Substitutions in a nanobody directed at an ester cyclase

The starting design is a nanobody (VHH) that lies against a helix and the neighbouring loops of an ester cyclase from the Terrabacteria group, using its framework as well as its CDRs. All structures and binding outcomes described here are computed predictions, and none has been measured in an experiment.

Target sequence: MSTSTNEAIYRRLIEEGFNQGNLAVCDEIVAAGALEHQRGGGGDGTEGAKNTIKYLRSVFADFHITIDELVAVGDKVWARQRGGGTNIGSFAGQPPTGKTAFIDVIDIARFENGKMVEHWGVADQLGMMQALGLMRSPAART

Starting design: DVQLQESGGGLVQAGGSLRLSCAASGSISDFLGIGWWRQAPGKEREFVARIDSDGNIELADSVKGRFTISIDSAENTLALQMNRLKPEDTAVYYCFANDGKPYWGQGTQVTVSS

Predicted structure:
Amino acid sequence: MSTSTNEAIYRRLIEEGFNQGNLAVCDEIVAAGALEHQRGGGGDGTEGAKNTIKYLRSVFADFHITIDELVAVGDKVWARQRGGGTNIGSFAGQPPTGKTAFIDVIDIARFENGKMVEHWGVADQLGMMQALGLMRSPAART
Amino acid sequence: DVQLQESGGGLVQAGGSLRLSCAASGSISDFLGIGWWRQAPGKEREFVARIDSDGNIELADSVKGRFTISIDSAENTLALQMNRLKPEDTAVYYCFANDGKPYWGQGTQVTVSS
């Protein structure tokens, strides 16, 4: 599969799945046995991806991911993103705040035969907690 | 498009009770979450209670033990039973629903006199 094709497939997962809530796109794009390395996520495989989408959209109204930079190299896609929305559900075990916030996200996805088979990700969860007013910011000293 | 209409607000003495109701134009079972928020004059809107799509209930610490949230599926309404009301509970109470997009009711005034 070409690198430009993997970019298109990845963008489709973000736009149709995460931004629009079309969970069926996970059946087309995410391998059933895909390995999820991000801690606290929805788990492995197609069902893990669906669980992640459902969770994020239940916690944030108008949930949206913007891809800021995206590069395909070999069998991987690397993305710098921003994601968030209006906090109307429980985030990290905390009551909803009603605040709107977006945080940085780094995603790496590996593809085989047009399907995502492995995923790594880091979301700025501390930054989200601070933006939602759920903890004091330590950043004043840096 | 979802429309939410609150009712049941009013004036009550401290220690009293009120029951708020919210009628929804769409099926409540289709929401990712539904609940109540409130806003006192000069303050930001704050969370009161919610029920998620799995039926899990969450209440703000300030109302735990006093408020109860429930859904009447037959009537397609959301209710908030408010007991042992305090002057600090005085606010406009808003019904809220999320199906990916946020929907707010117009609000109903609750005033608790000392």

Residues are numbered sequentially along each chain, not by an antibody scheme. In the binder's CDR3, N98 hydrogen-bonds to the backbone of target R57 and rests against target A61 and I88. Binder F96 also meets I88, binder G100 forms a backbone-to-backbone hydrogen bond with target D62, and binder P102 covers target A61 and D62. L32 of CDR1 lies on the target helix at R57 and S58, and R50 of CDR2 leans on target G89. From the framework, W37 contacts target I88, P96, T97 and G98, F47 lies against target P95 and P96, and E44 forms a salt bridge with target K99. Each design below is made from, and compared with, the best so far, termed the incumbent.

1. The F96A/G100I/K101E form of the binder is predicted to grip the target far less tightly, and is set aside. It cannot be placed reliably, so only the old contacts offer an explanation. Alanine removes the ring that met target I88, isoleucine adds bulk where the backbone bonded to target D62, and glutamate puts a negative charge near that same aspartate. Any of these CDR3 changes could be responsible.

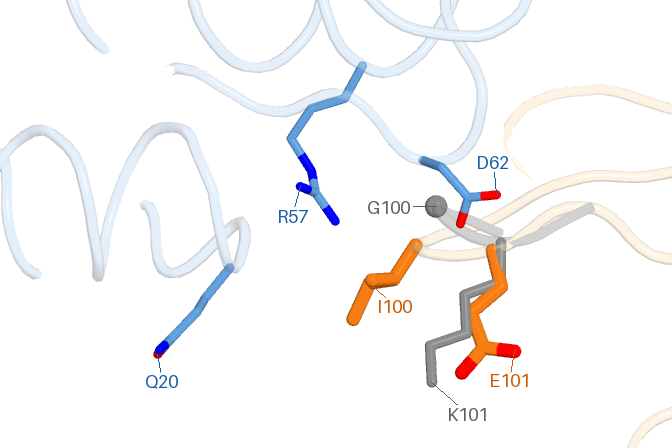
G100I and K101E are shown near target Q20, R57 and D62, with the variant laid onto the earlier pose, old side chains in gray, new ones in orange and target residues in blue. Throughout, dashed lines are the polar contacts of just the one model drawn; the discussion ignores those that don't recur across predictions.

2. The binder is altered by R50I. Its predicted grip is thereby tightened, and this design becomes the incumbent. The CDR2 arginine lay against target G89, whereas isoleucine only grazes target I88, so added contact does not explain the gain. A compact nonpolar residue may suit this uncharged stretch of loop better than a charged one that must shed water to approach it.

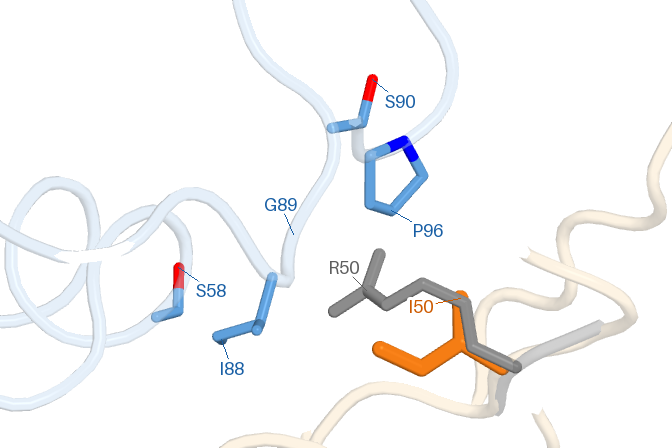
R50I is shown beside target I88, G89 and S90.

3. The S29D variant is set against the incumbent, and its computed binding is found to be about the same. Neither serine nor aspartate at this CDR1 position keeps any contact with the target, which probably explains why the added charge matters little. Serine is retained.

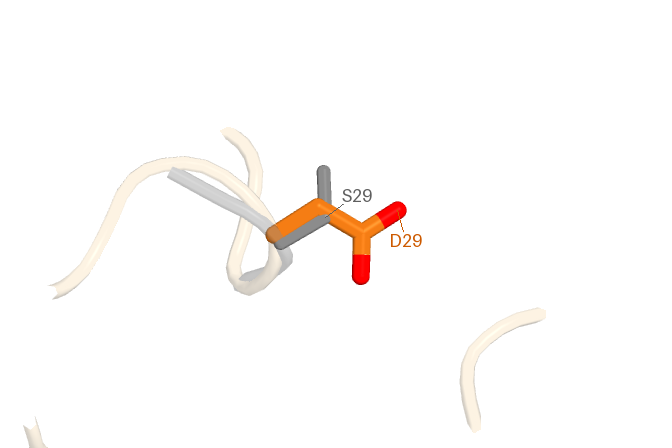
S29D is shown with no target residue near enough to be drawn.

4. Modelled engagement of the target by the P102N variant wanes sharply, and the incumbent stands. Proline in CDR3 covered target A61 and D62, while the asparagine variant has no dependable placement. A polar amide is plausibly a poor partner for the methyl group of A61.

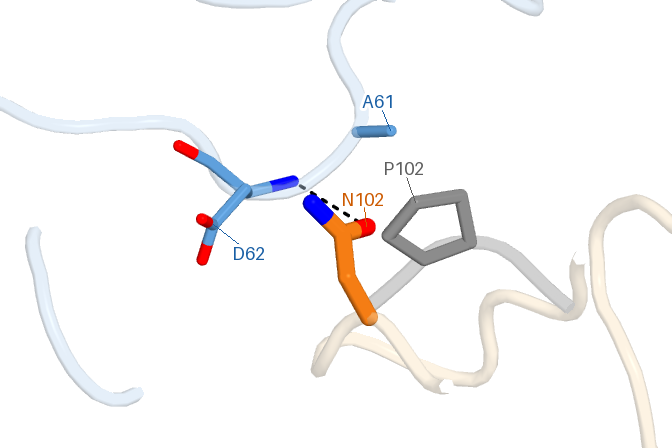
P102N is shown beside target A61 and D62.

5. The N98T variant's predicted affinity sinks far below the incumbent's, so asparagine stays. Its hydrogen bond to the backbone of target R57 came with contacts to target A61 and I88, and with threonine no convincing complex emerges. The shorter, branched side chain probably cannot reach that backbone.

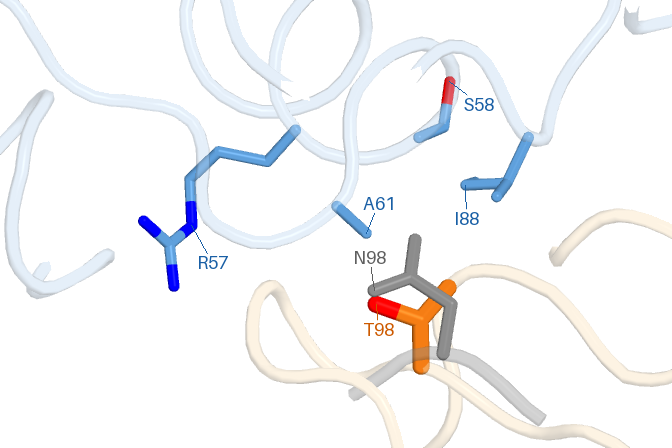
N98T is shown among target R57, S58, A61 and I88.

6. The E58V form of the binder is expected to grip the target far less tightly, and is discarded. This CDR2 glutamate only brushed target S90, Q94 and P95, yet the valine variant finds no well-defined position. Such light contacts do not explain so large a loss.

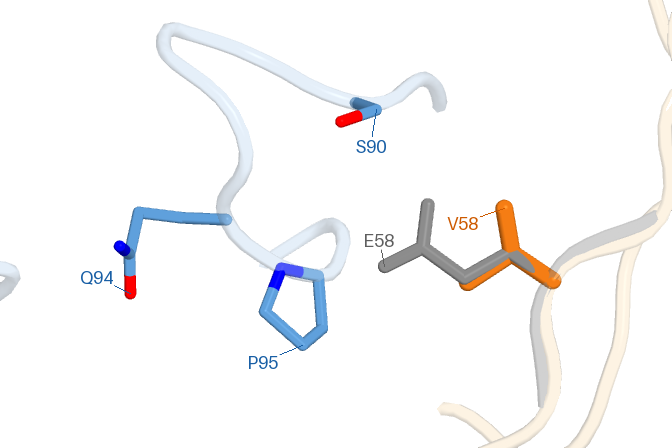
E58V is shown near target S90, Q94 and P95, with the variant laid onto the earlier pose.

7. The binder is altered by S53G. Its predicted grip is kept much as it was, and the incumbent is unchanged. Neither residue holds a lasting contact with the target in this comparison, which suggests that the CDR2 serine's hydroxyl is dispensable.

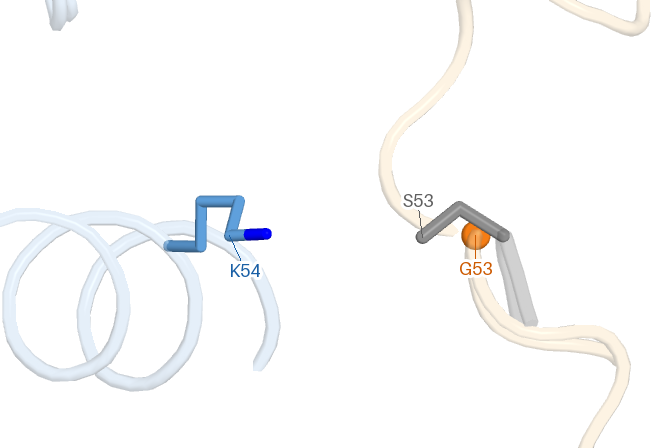
S53G is shown near target K54.

8. The L32N/E58T/P102L variant is set against the incumbent, and its computed binding is found to be far inferior. The binder shifts on the target, and none of the three new residues holds a contact. Their predecessors' contacts, including those with target R57, S58, A61 and D62, disappear, and binder W37 leaves target I88. Replacing binder E58 was already costly in design 6, which makes E58T a suspect, but the effects cannot be separated here. The combination is dropped.

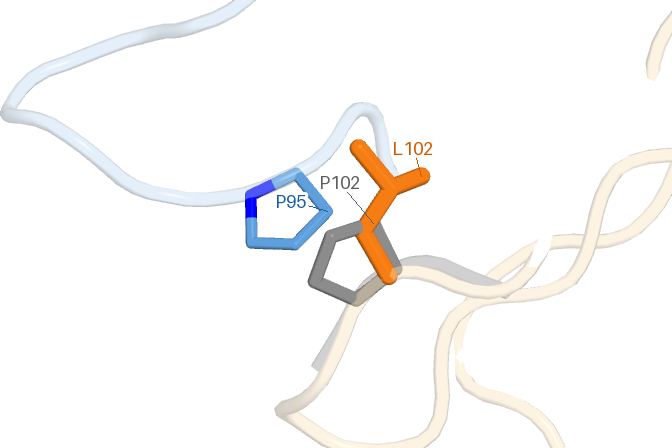
P102L is shown with target P95, the old binder being laid onto the new pose.

9. Modelled engagement of the target by the N98Q variant persists essentially unchanged. Glutamine preserves the hydrogen bond to the backbone of target R57 and the contacts with target A61 and I88. Taken with design 5, this suggests that the site needs a polar group able to reach the backbone and tolerates some extra length. The incumbent keeps asparagine.

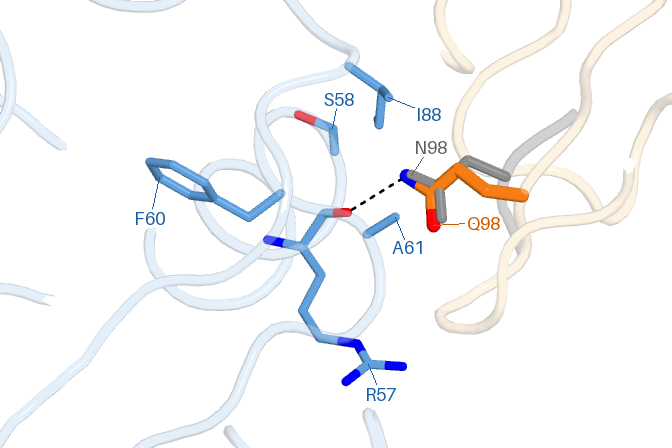
N98Q is shown among target R57, S58, A61 and I88.

10. The G100R variant's affinity is predicted to sink far below the incumbent's, and glycine is kept. The glycine backbone paired with that of target D62, whereas the arginine variant cannot be positioned with confidence. This close approach may require the small size of glycine or a backbone conformation that it alone adopts easily, a reading that also fits design 1.

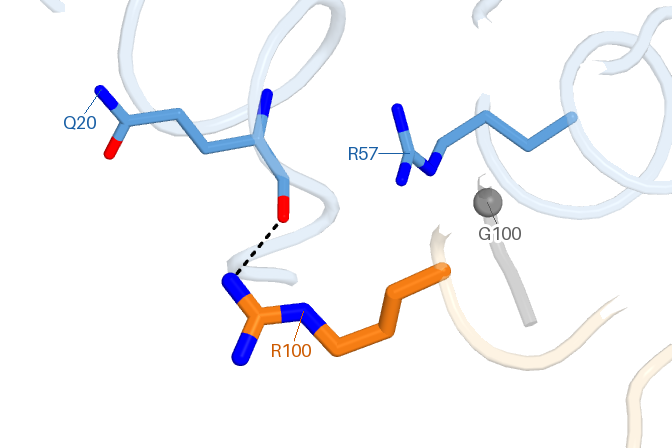
G100R is shown near target Q20 and R57.

11. The P102K form of the binder is computed to grip the target far less tightly, and is not retained. Lysine could in principle pair with target D62, but no reliable binding arrangement appears. As with asparagine, the likely difficulty is a polar group where proline offered a nonpolar surface to target A61.

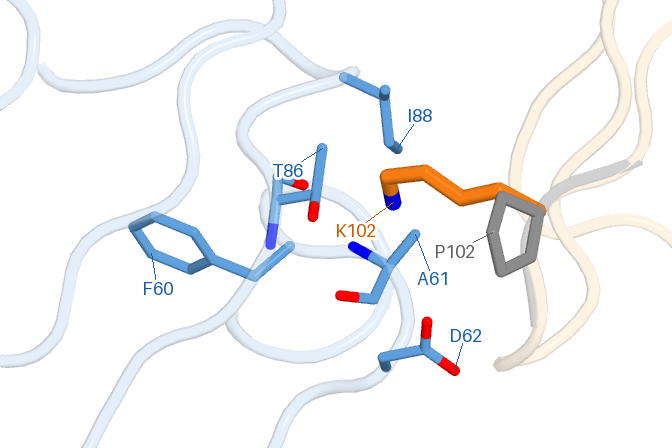
P102K is shown near target A61, D62 and I88, with the variant laid onto the earlier pose.

12. The binder is altered by L32Y/N98H/D99Y. Its predicted grip is thereby loosened, and the incumbent remains. Binder Y32 still lies on target R57 and S58 and adds a hydrogen bond to R57. Binder H98 keeps the asparagine's interactions and also reaches target S58, while binder Y99 loses the aspartate's faint contact with R57. These contacts do not account for the decline, and a richer set of interactions evidently need not make a better design.

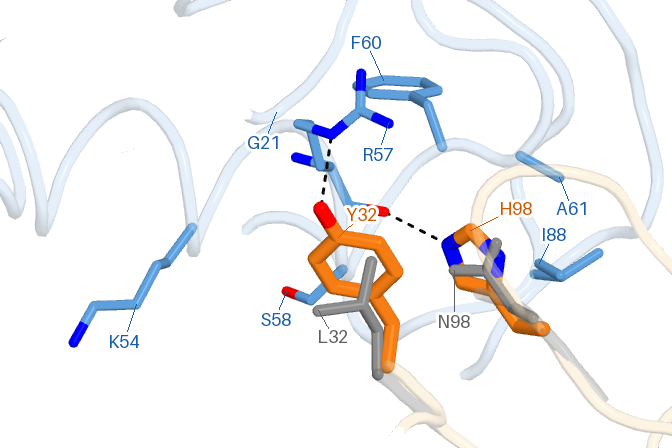
N98H and L32Y are shown with target R57, S58, A61 and I88.

13. The S53T/F96W/D99E variant is set against the incumbent, and its modelled binding is found to be far inferior. It has no trustworthy placement and is abandoned. Binder S53 and D99 had little or no contact, whereas F96 sat against target I88. Crowding by the larger tryptophan is therefore a reasonable inference, although that substitution is not tested alone.

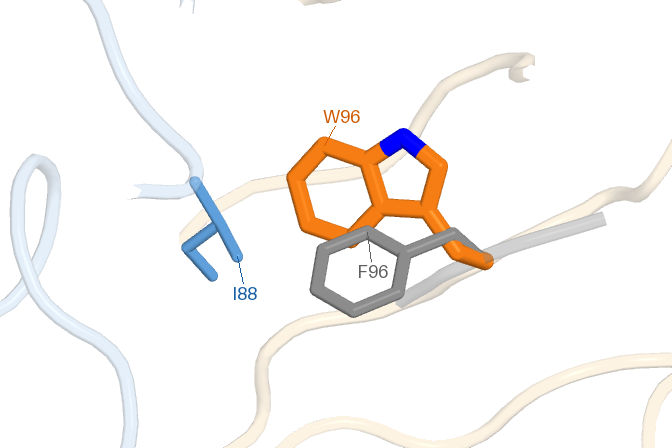
F96W is shown beside target I88.

14. Predicted engagement of the target by the I34L/I50R/D99L variant wanes greatly, leaving the incumbent in place. Position 34 of CDR1 has no stable target contact with either residue, and L99 in CDR3 gives up a marginal one with target R57. The restored binder R50 returns to target G89. This reverses the gain of design 2 and probably contributes to the loss, though the other substitutions may share in it.

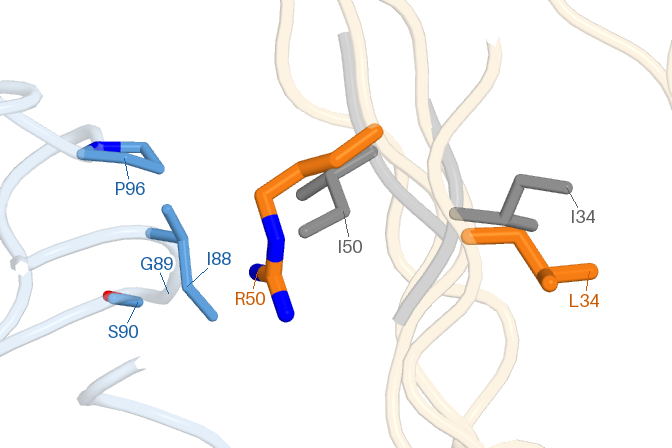
I50R and I34L are shown with target I88, G89, S90 and P96.

15. The P102L variant's predicted affinity rises above the incumbent's, and the substitution is carried forward with R50I. Leucine keeps the contact with target A61 and exchanges target D62 for I88. Given the losses with asparagine and lysine, hydrophobic contact across A61 and I88 is the likely benefit. The loss in design 8 thus seems to stem from its other substitutions or from the combination.

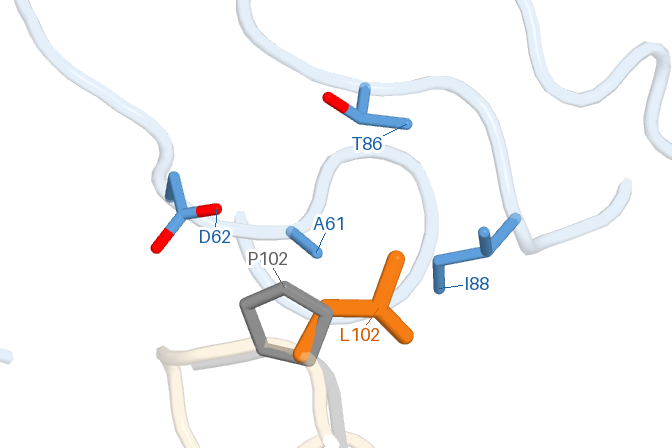
P102L is shown among target A61, D62, T86 and I88.

16. The S53G/D54F/D99L form of the binder is predicted to grip the target more tightly, and becomes the incumbent. In CDR2, the salt bridge from binder D54 to target K54 gives way to a phenylalanine lying against target K54 and Y55. Binder G53 makes a backbone hydrogen bond to that lysine, which serine only skimmed, and binder L99 loses a slight contact with target R57. The ring may gain more from the lysine's aliphatic stem and the adjacent tyrosine than the salt bridge supplied. S53G alone was neutral on an earlier incumbent, but D54F and D99L are never isolated, so the gain belongs to the set.

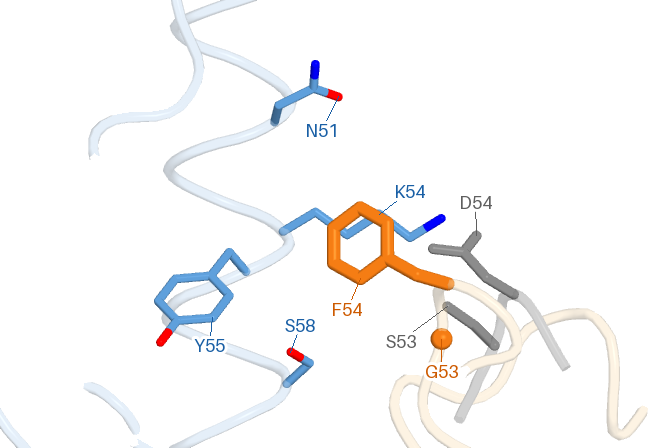
D54F and S53G are shown with target N51, K54, Y55 and S58.

Design 16 is the best overall. It carries R50I/S53G/D54F/D99L/P102L, its interface is modelled with confidence, and its predicted binding is far better than that of the starting design.

Final design: DVQLQESGGGLVQAGGSLRLSCAASGSISDFLGIGWWRQAPGKEREFVAIIDGFGNIELADSVKGRFTISIDSAENTLALQMNRLKPEDTAVYYCFANLGKLYWGQGTQVTVSS

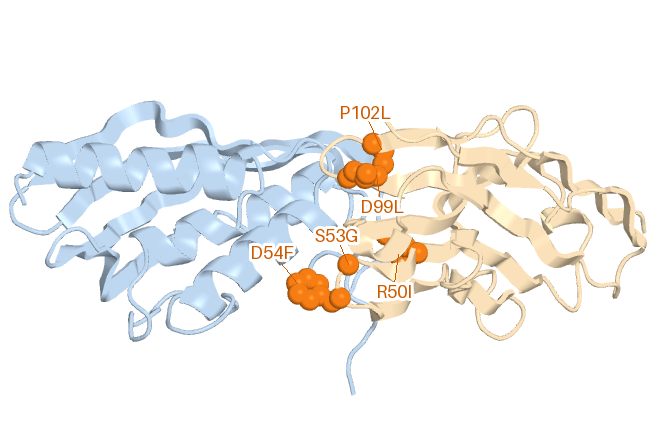
The whole final complex is shown with the target in pale blue, the binder in pale orange and the side chains that differ from the start as orange spheres.

The predictions favor a binder that covers this target's nonpolar loop surface, formed by A61, I88, P95 and P96. Binder W37, F47 and F96 supply aromatic rings for it, leucine serves best of the residues tried at position 102, and isoleucine is preferred to arginine at position 50. Hydrogen bonds to the target backbone accompany this cover: an asparagine or glutamine at binder position 98 reaches target R57, and a glycine at position 100 pairs with target D62. Along the target helix, the favored arrangement has binder L32 on R57 and S58, with binder G53 and F54, introduced together with L99, at target K54 and Y55. Binder E58, which rests on target P95 in the final design, is best kept, although the reason is unclear.

The predictions disfavor polar or charged residues at binder position 102, threonine at 98, a bulky side chain at 100 and valine at 58. Shrinking or enlarging binder F96 also looks unwise, on the evidence of combined substitutions only.